User: What surface does this 93-residue minibinder cover on its target, a putative lipoprotein from Alphaproteobacteria?

Target: MSIDIPTFLPEDYFDRQLAAFGMFIDRFGTVQRQFRVTIDGRRTDDGFILDEYFVYDDGALETRQWIVTACGDGLYRGECADVLGHATGRLTDNVLSWHYKFNLPMFGRKVTVLFDDVMALQDGSVMVNRAKVSKWGILLGEVLITFRPVS

Starting binder: GLRQILSGLARLIQVLSDRYNGKISRDEMAKRVKALYRELAPLVRAAERAGEDIAEQSDDFPSALAFALLFIRPEDEADPEIREMARYVAASN

Backbone model:
Amino acid sequence: MSIDIPTFLPEDYFDRQLAAFGMFIDRFGTVQRQFRVTIDGRRTDDGFILDEYFVYDDGALETRQWIVTACGDGLYRGECADVLGHATGRLTDNVLSWHYKFNLPMFGRKVTVLFDDVMALQDGSVMVNRAKVSKWGILLGEVLITFRPVS
Amino acid sequence: GLRQILSGLARLIQVLSDRYNGKISRDEMAKRVKALYRELAPLVRAAERAGEDIAEQSDDFPSALAFALLFIRPEDEADPEIREMARYVAASN
Repeated sequence: MSIDIPTFLPEDYFDRQLAAFGMFIDRFGTVQRQFRVTIDGRRTDDGFILDEYFVYDDGALETRQWIVTACGDGLYRGECADVLGHATGRLTDNVLSWHYKFNLPMFGRKVTVLFDDVMALQDGSVMVNRAKVSKWGILLGEVLITFRPVS
Repeated sequence: GLRQILSGLARLIQVLSDRYNGKISRDEMAKRVKALYRELAPLVRAAERAGEDIAEQSDDFPSALAFALLFIRPEDEADPEIREMARYVAASN
């Protein structure tokens, strides 16, 4: 039995409202946080913009905006207020990989950590994302997020 | 001084690496972190008395301490080294 691999064009996929559910799993397999994200995405002349609205399991709220530029040949650049410099993305088939440094809040501080994301488009417009979070060469844990179109 | 703090930072990162790679237990990590901070505390206090901002010179130092605190057990929270460490991390924001 074979699986059909969907065509993935990020500019088209993210030109819609998405709902996501995610969790952070630490190195020992414990789910430390869960969250939901509503994403308002829209295509632009040279990429797309994502307005993200987070609700965490402790009731905390957060907003983020990603501005993504399609650079050609499957390359993408992402900008976000809490990202140092920019995020580098590469699309191969149905998989969009990202690499970036992110300022993560901890104990009232911002701690810069490295994210390596793999976003894979599946059947039914479901997107599965796994992010590895590290610092100083130490794997701290993983974020798993699933995305679905709202409508 | 700063040189000794940076040497302590490298040792702290190694303890965290050993814990996260499964080479030492959570209890052993806590023991090593407490012992290390006991060595560094006079340097930290001296810097604070002199008005020096360690975090401005090495943001990794308070960041590594914050990571260590993330996994401290409730029974260790009363420990004097842990309390002083937590106070320093909070003050360094």

Model: The site spans several strands and their loops. The target offers aromatic rings there, including Phe28, Phe107 and Trp136, alongside nonpolar Met106, Ile138 and Leu140 and charged residues such as Arg27 and Arg109. However plausible they seem, all the structures and binding effects here are computed, not measured.

User: The first trial is A64Q, in helix 3 of the binder. What does it do?

Model: Predicted binding is reduced, so the starting design remains the current lead. Neither version can be placed reliably on the target, leaving no contacts to explain the difference.

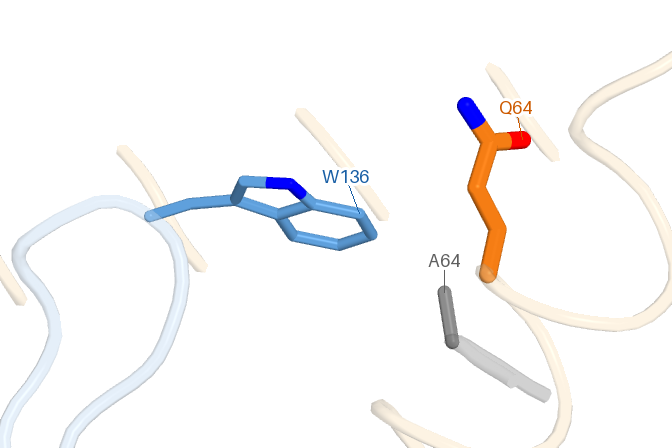
A64Q beside target Trp136, with the old side chain in gray, the new one in orange and the target in blue. In every panel, a dashed line is a polar contact in that particular model; the discussion ignores those that don't recur across predictions.

User: What about Y20A in helix 1, where the tyrosine's contacts are likewise uncertain?

Model: Predicted binding is greatly improved, and this becomes the current lead. The binder now has a well-defined position, with its Ala20 resting against target Arg27 and making a backbone hydrogen bond to it. The bulky tyrosine probably obstructs that close approach.

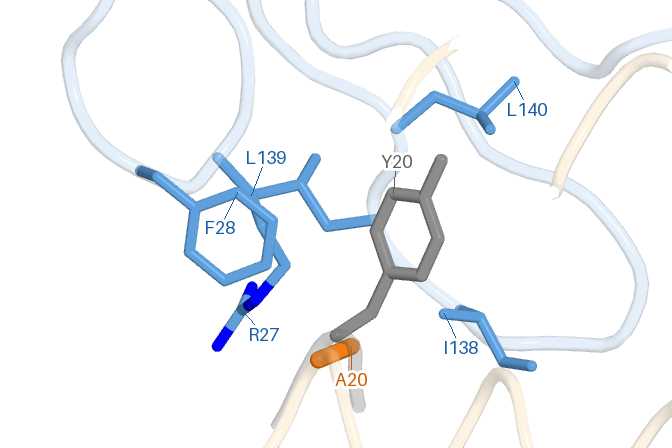
Y20A near target Arg27, Phe28, Ile138, Leu139 and Leu140.

User: Next door, binder Arg19 lies against target Phe28. How does R19A fare?

Model: It improves predicted binding and joins Y20A in the current lead. Ala19 only grazes Phe28, while binder Arg26 now settles against that ring. Shortening one arginine may make room for the other.

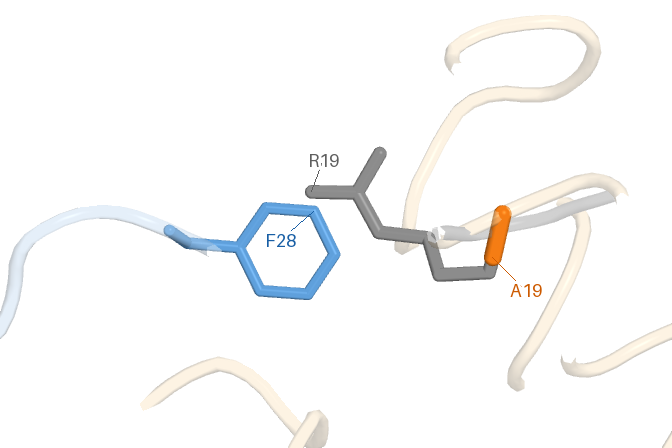
R19A beside target Phe28.

User: Binder Pro62, in helix 3, contacts target Arg109. Does P62A matter?

Model: Predicted binding is essentially unchanged, and proline stays. Alanine still meets Arg109, although binder Asp59 loses its backbone hydrogen bond to that residue. Neither the proline ring nor that bond appears essential.

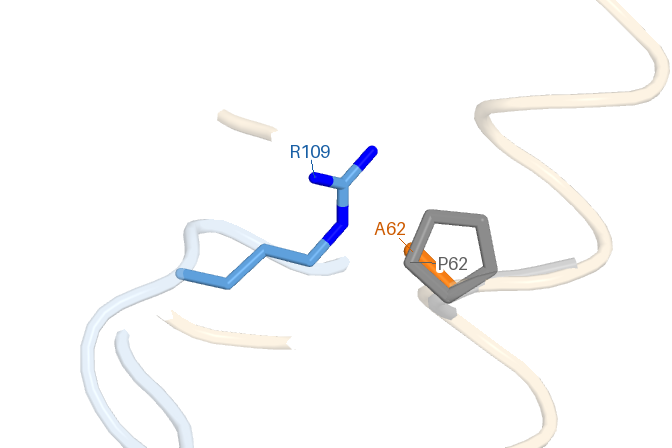
P62A beside target Arg109.

User: Binder Ala20 has its backbone hydrogen bond to target Arg27. What happens with A20K?

Model: There is a large reduction in predicted binding, so alanine is kept. The variant has no dependable placement on the target. Lysine might be repelled by Arg27, but neutral tyrosine also does poorly here, making size the likelier shared problem.

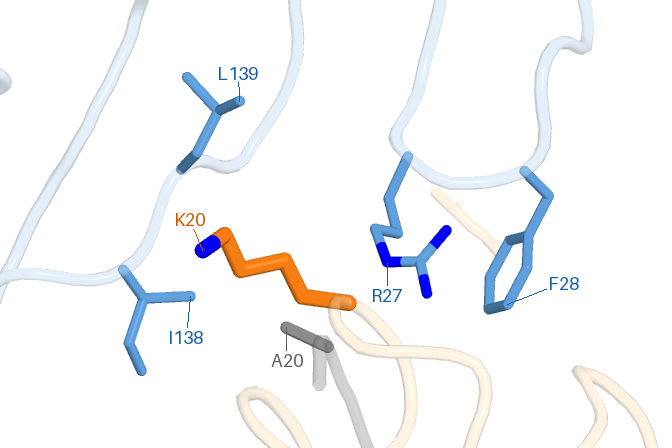
A20K near target Arg27, Phe28, Ile138 and Leu139.

User: In helix 1, binder Leu16 just brushes target Ile138. What comes of L16V?

Model: Predicted binding is reduced, and the swap is dropped. Valine sits more fully against Ile138, and binder Phe67 gains contact with target Met106, Val111 and Val113. Those gains do not explain the result, a reminder that more contact need not mean a better design.

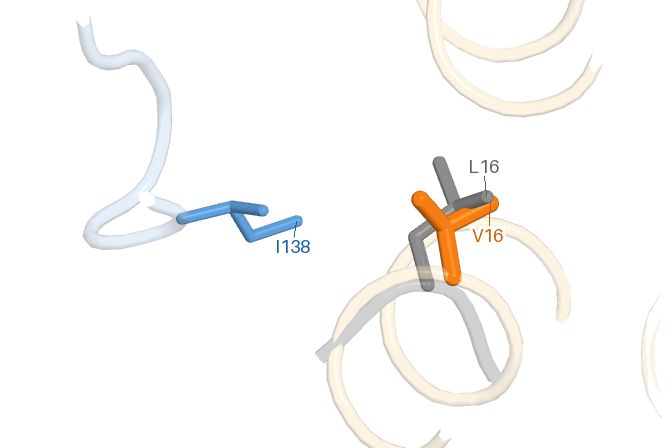
L16V beside target Ile138.

User: Binder Phe71, in helix 3, nestles against target Arg27, Phe28 and Leu140. What does F71D do?

Model: It sharply reduces predicted binding, so phenylalanine remains. No reliable bound arrangement emerges. The likely cost is twofold: a broad ring is lost, and a charge that prefers water is put beside nonpolar side chains.

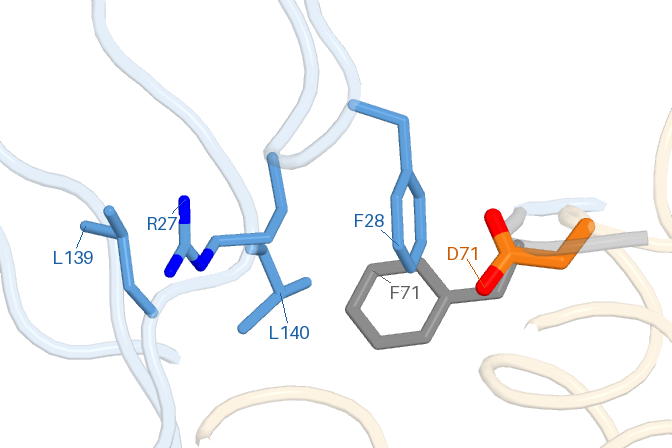
F71D laid onto the earlier design's pose, with target Arg27, Phe28, Leu139 and Leu140.

User: One turn away, binder Phe67 touches target Lys135, Trp136, Ile138 and Leu140. And F67I?

Model: Predicted binding is improved, and the current lead now carries Y20A, R19A and F67I. Isoleucine keeps all those partners except Ile138, which binder Phe71 picks up. A smaller, still hydrophobic side chain may let the two binder residues share this patch more comfortably.

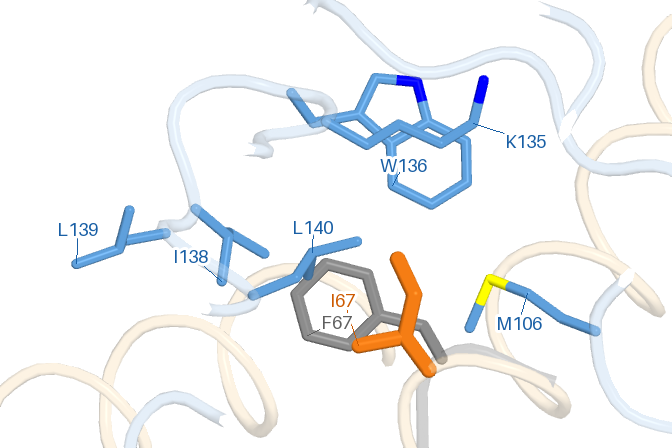
F67I among target Met106, Lys135, Trp136, Ile138, Leu139 and Leu140.

User: Binder Leu69, also in helix 3, leans on target Phe107. How does L69F compare?

Model: This swap greatly reduces predicted binding and is set aside. The new ring finds no consistent partner on the target, and binder Leu70 loses touch with target Leu140. Phenylalanine is probably too large or rigid for the space, despite being nonpolar like leucine.

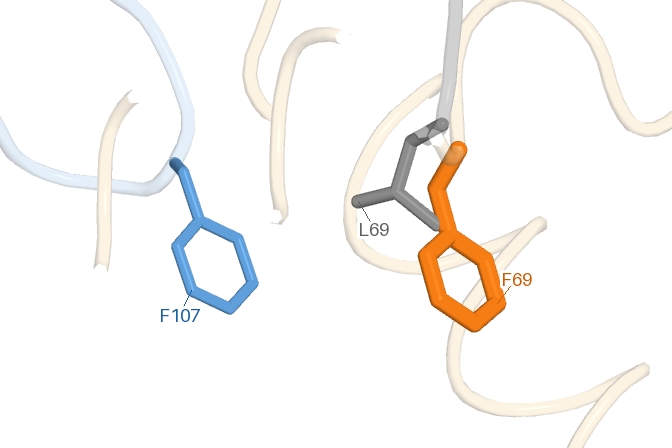
L69F beside target Phe107.

User: Earlier in that helix, binder Asp60 lies against target Trp136. What is the effect of D60Y?

Model: Predicted binding is about the same, so aspartate stays. Tyrosine meets the same tryptophan, and offering it an aromatic partner seems to bring no net benefit.

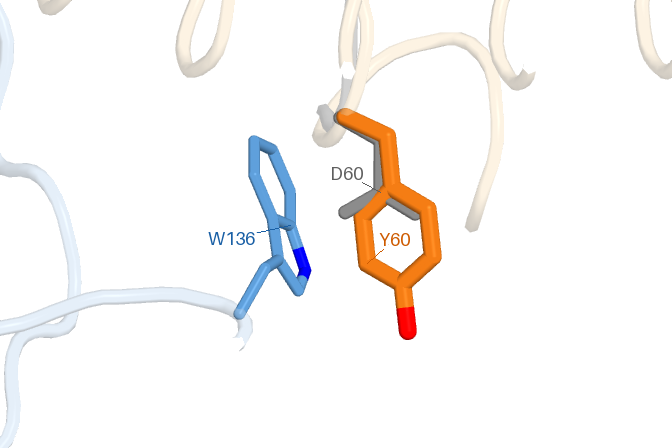
D60Y beside target Trp136.

User: From helix 3, binder Leu70 reaches target Phe24, Asp26, Gln32, Met106, Phe107 and Leu140. What follows from L70A?

Model: The trial leaves predicted binding roughly unchanged, and the current lead keeps leucine. Alanine retains only the contact with Phe107. The contacts do not explain why giving up so much costs so little.

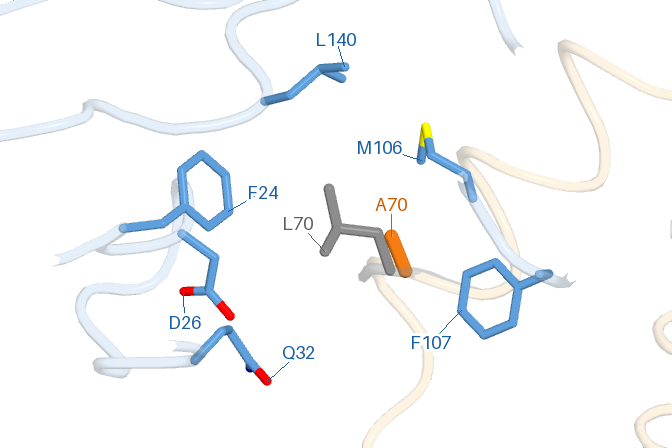
L70A among target Phe24, Asp26, Gln32, Met106, Phe107 and Leu140.

User: Binder Asp59, in helix 3, makes a salt bridge and a backbone hydrogen bond with target Arg109. What about D59T?

Model: Predicted binding holds about level, and the swap is not adopted. Threonine loses both interactions and only skims Arg109. The charge pair may be worth little overall, as is common where water competes for both partners.

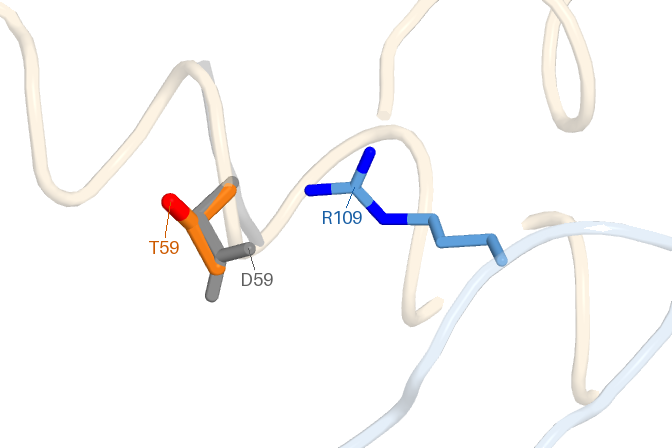
D59T beside target Arg109.

User: And D59S, replacing that same salt-bridging aspartate?

Model: Again predicted binding is effectively unchanged, so Asp59 remains. Serine keeps the backbone hydrogen bond to target Arg109 and has another hydrogen bond in place of the salt bridge. Three small polar residues perform alike, which suggests the negative charge is optional.

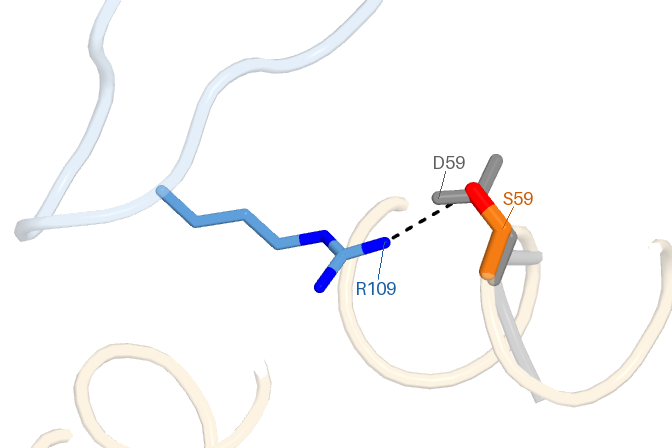
D59S beside target Arg109.

User: Binder Arg26, in helix 2, rests on target Phe28. How does R26I turn out?

Model: Predicted binding is heavily reduced, and arginine is retained. Isoleucine still touches Phe28, but binder Leu70 loses target Asp26 and Leu140, and binder Phe71 loses target Ile138. Replacing a long, flexible, charged side chain with a branched nonpolar one may shift how helix 3 sits. Since L70A sheds the same Leu70 contacts harmlessly, those alone are unlikely to be the cause.

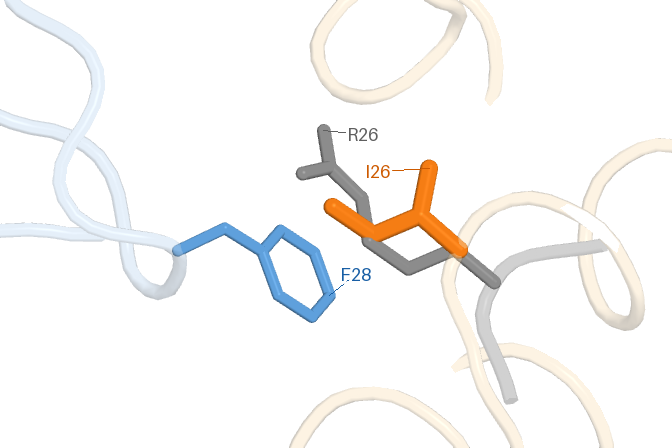
R26I beside target Phe28.

User: In helix 1, binder Ile13 contacts target Trp136. What does I13K bring?

Model: It brings no appreciable change in predicted binding, and isoleucine stays. Lysine also lies against Trp136, while binder Leu70 loses contact with target Asp26. The hydrocarbon stretch of lysine can probably stand in for isoleucine here.

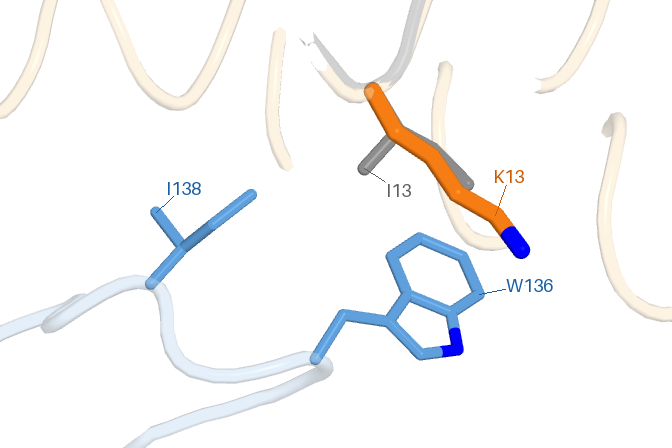
I13K near target Trp136 and Ile138.

User: Binder Ala86, in helix 4, scarcely reaches target Phe107. What happens with A86R?

Model: Predicted binding is much as before, so the swap is not carried forward. Arginine makes fuller contact with Phe107, but the cost of restraining a long side chain may cancel any gain.

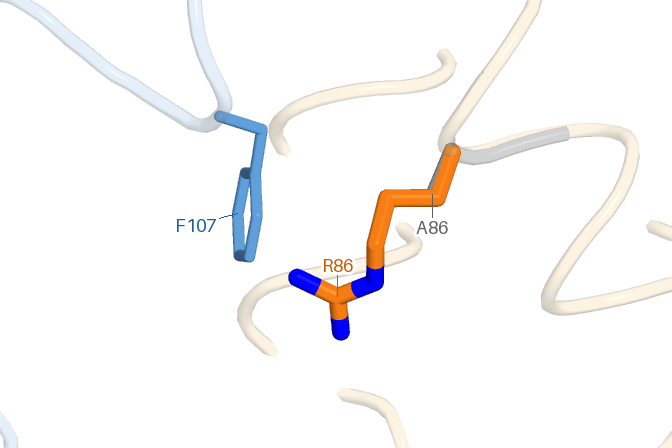
A86R beside target Phe107.

User: With F67I in place, binder Phe71 touches target Ile138 as well as Arg27, Phe28 and Leu140. How does F71D fare in this setting?

Model: Once more predicted binding is greatly reduced, and Phe71 stays. The variant cannot be positioned with any certainty. Getting this result with either residue at binder position 67 supports the idea that the patch needs a large nonpolar partner at 71.

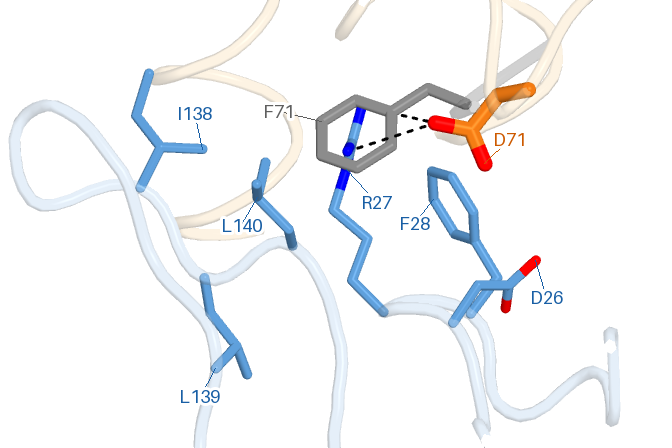
F71D among target Asp26, Arg27, Phe28, Ile138, Leu139 and Leu140.

User: Back at binder Asp60, against target Trp136, what does D60E do?

Model: Predicted binding is practically unchanged, and the current lead stands. Glutamate keeps the Trp136 contact. With aspartate, glutamate and tyrosine all comparable, this position seems tolerant of differences in length and charge.

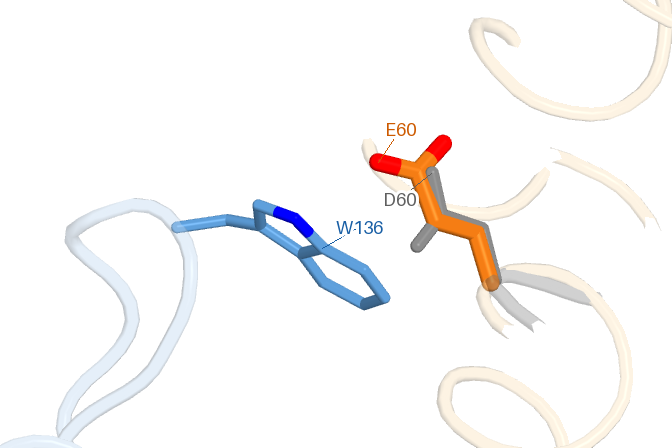
D60E beside target Trp136.

User: Which design ranks highest overall?

Model: It is the one carrying R19A, Y20A and F67I. Its predicted binding is greatly improved over the start, and its interface is modelled with confidence.

Its sequence: GLRQILSGLARLIQVLSDAANGKISRDEMAKRVKALYRELAPLVRAAERAGEDIAEQSDDFPSALAIALLFIRPEDEADPEIREMARYVAASN

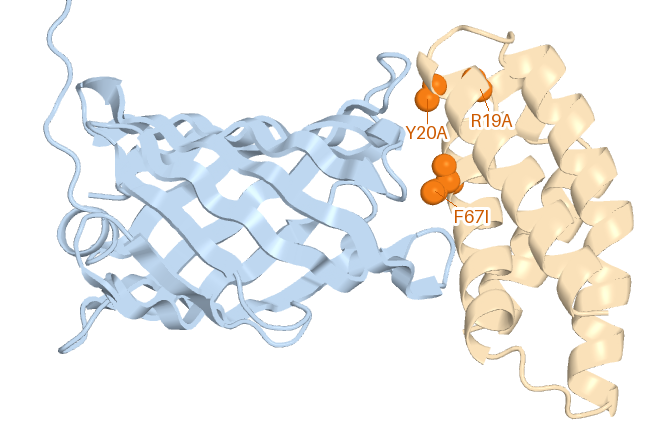
The whole final complex, with the target in pale blue, the binder in pale orange and the side chains that differ from the start as orange spheres.

User: So what does this target want from a binder?

Model: The predictions favor a well-fitted hydrophobic face on binder helix 3. That means Phe71 against target Arg27, Phe28, Ile138 and Leu140, Ile67 against target Lys135, Trp136 and Leu140, and Leu69 against target Phe107. Around that face, they favor a small residue at binder position 20, where a backbone hydrogen bond forms with target Arg27, along with alanine at 19 and arginine at 26 beside target Phe28.

Binder positions 13, 59, 60, 62 and 86 accept the swaps tried without clear gain or loss. So does 70, despite its broad contacts.

The predictions argue against a long or bulky residue at binder position 20, aspartate at 71, phenylalanine at 69 and isoleucine at 26. Less severely, they disfavor phenylalanine at 67, valine at 16 and, in the starting design, glutamine at 64. On this surface they reward side chains of suitable size and shape more than added contacts.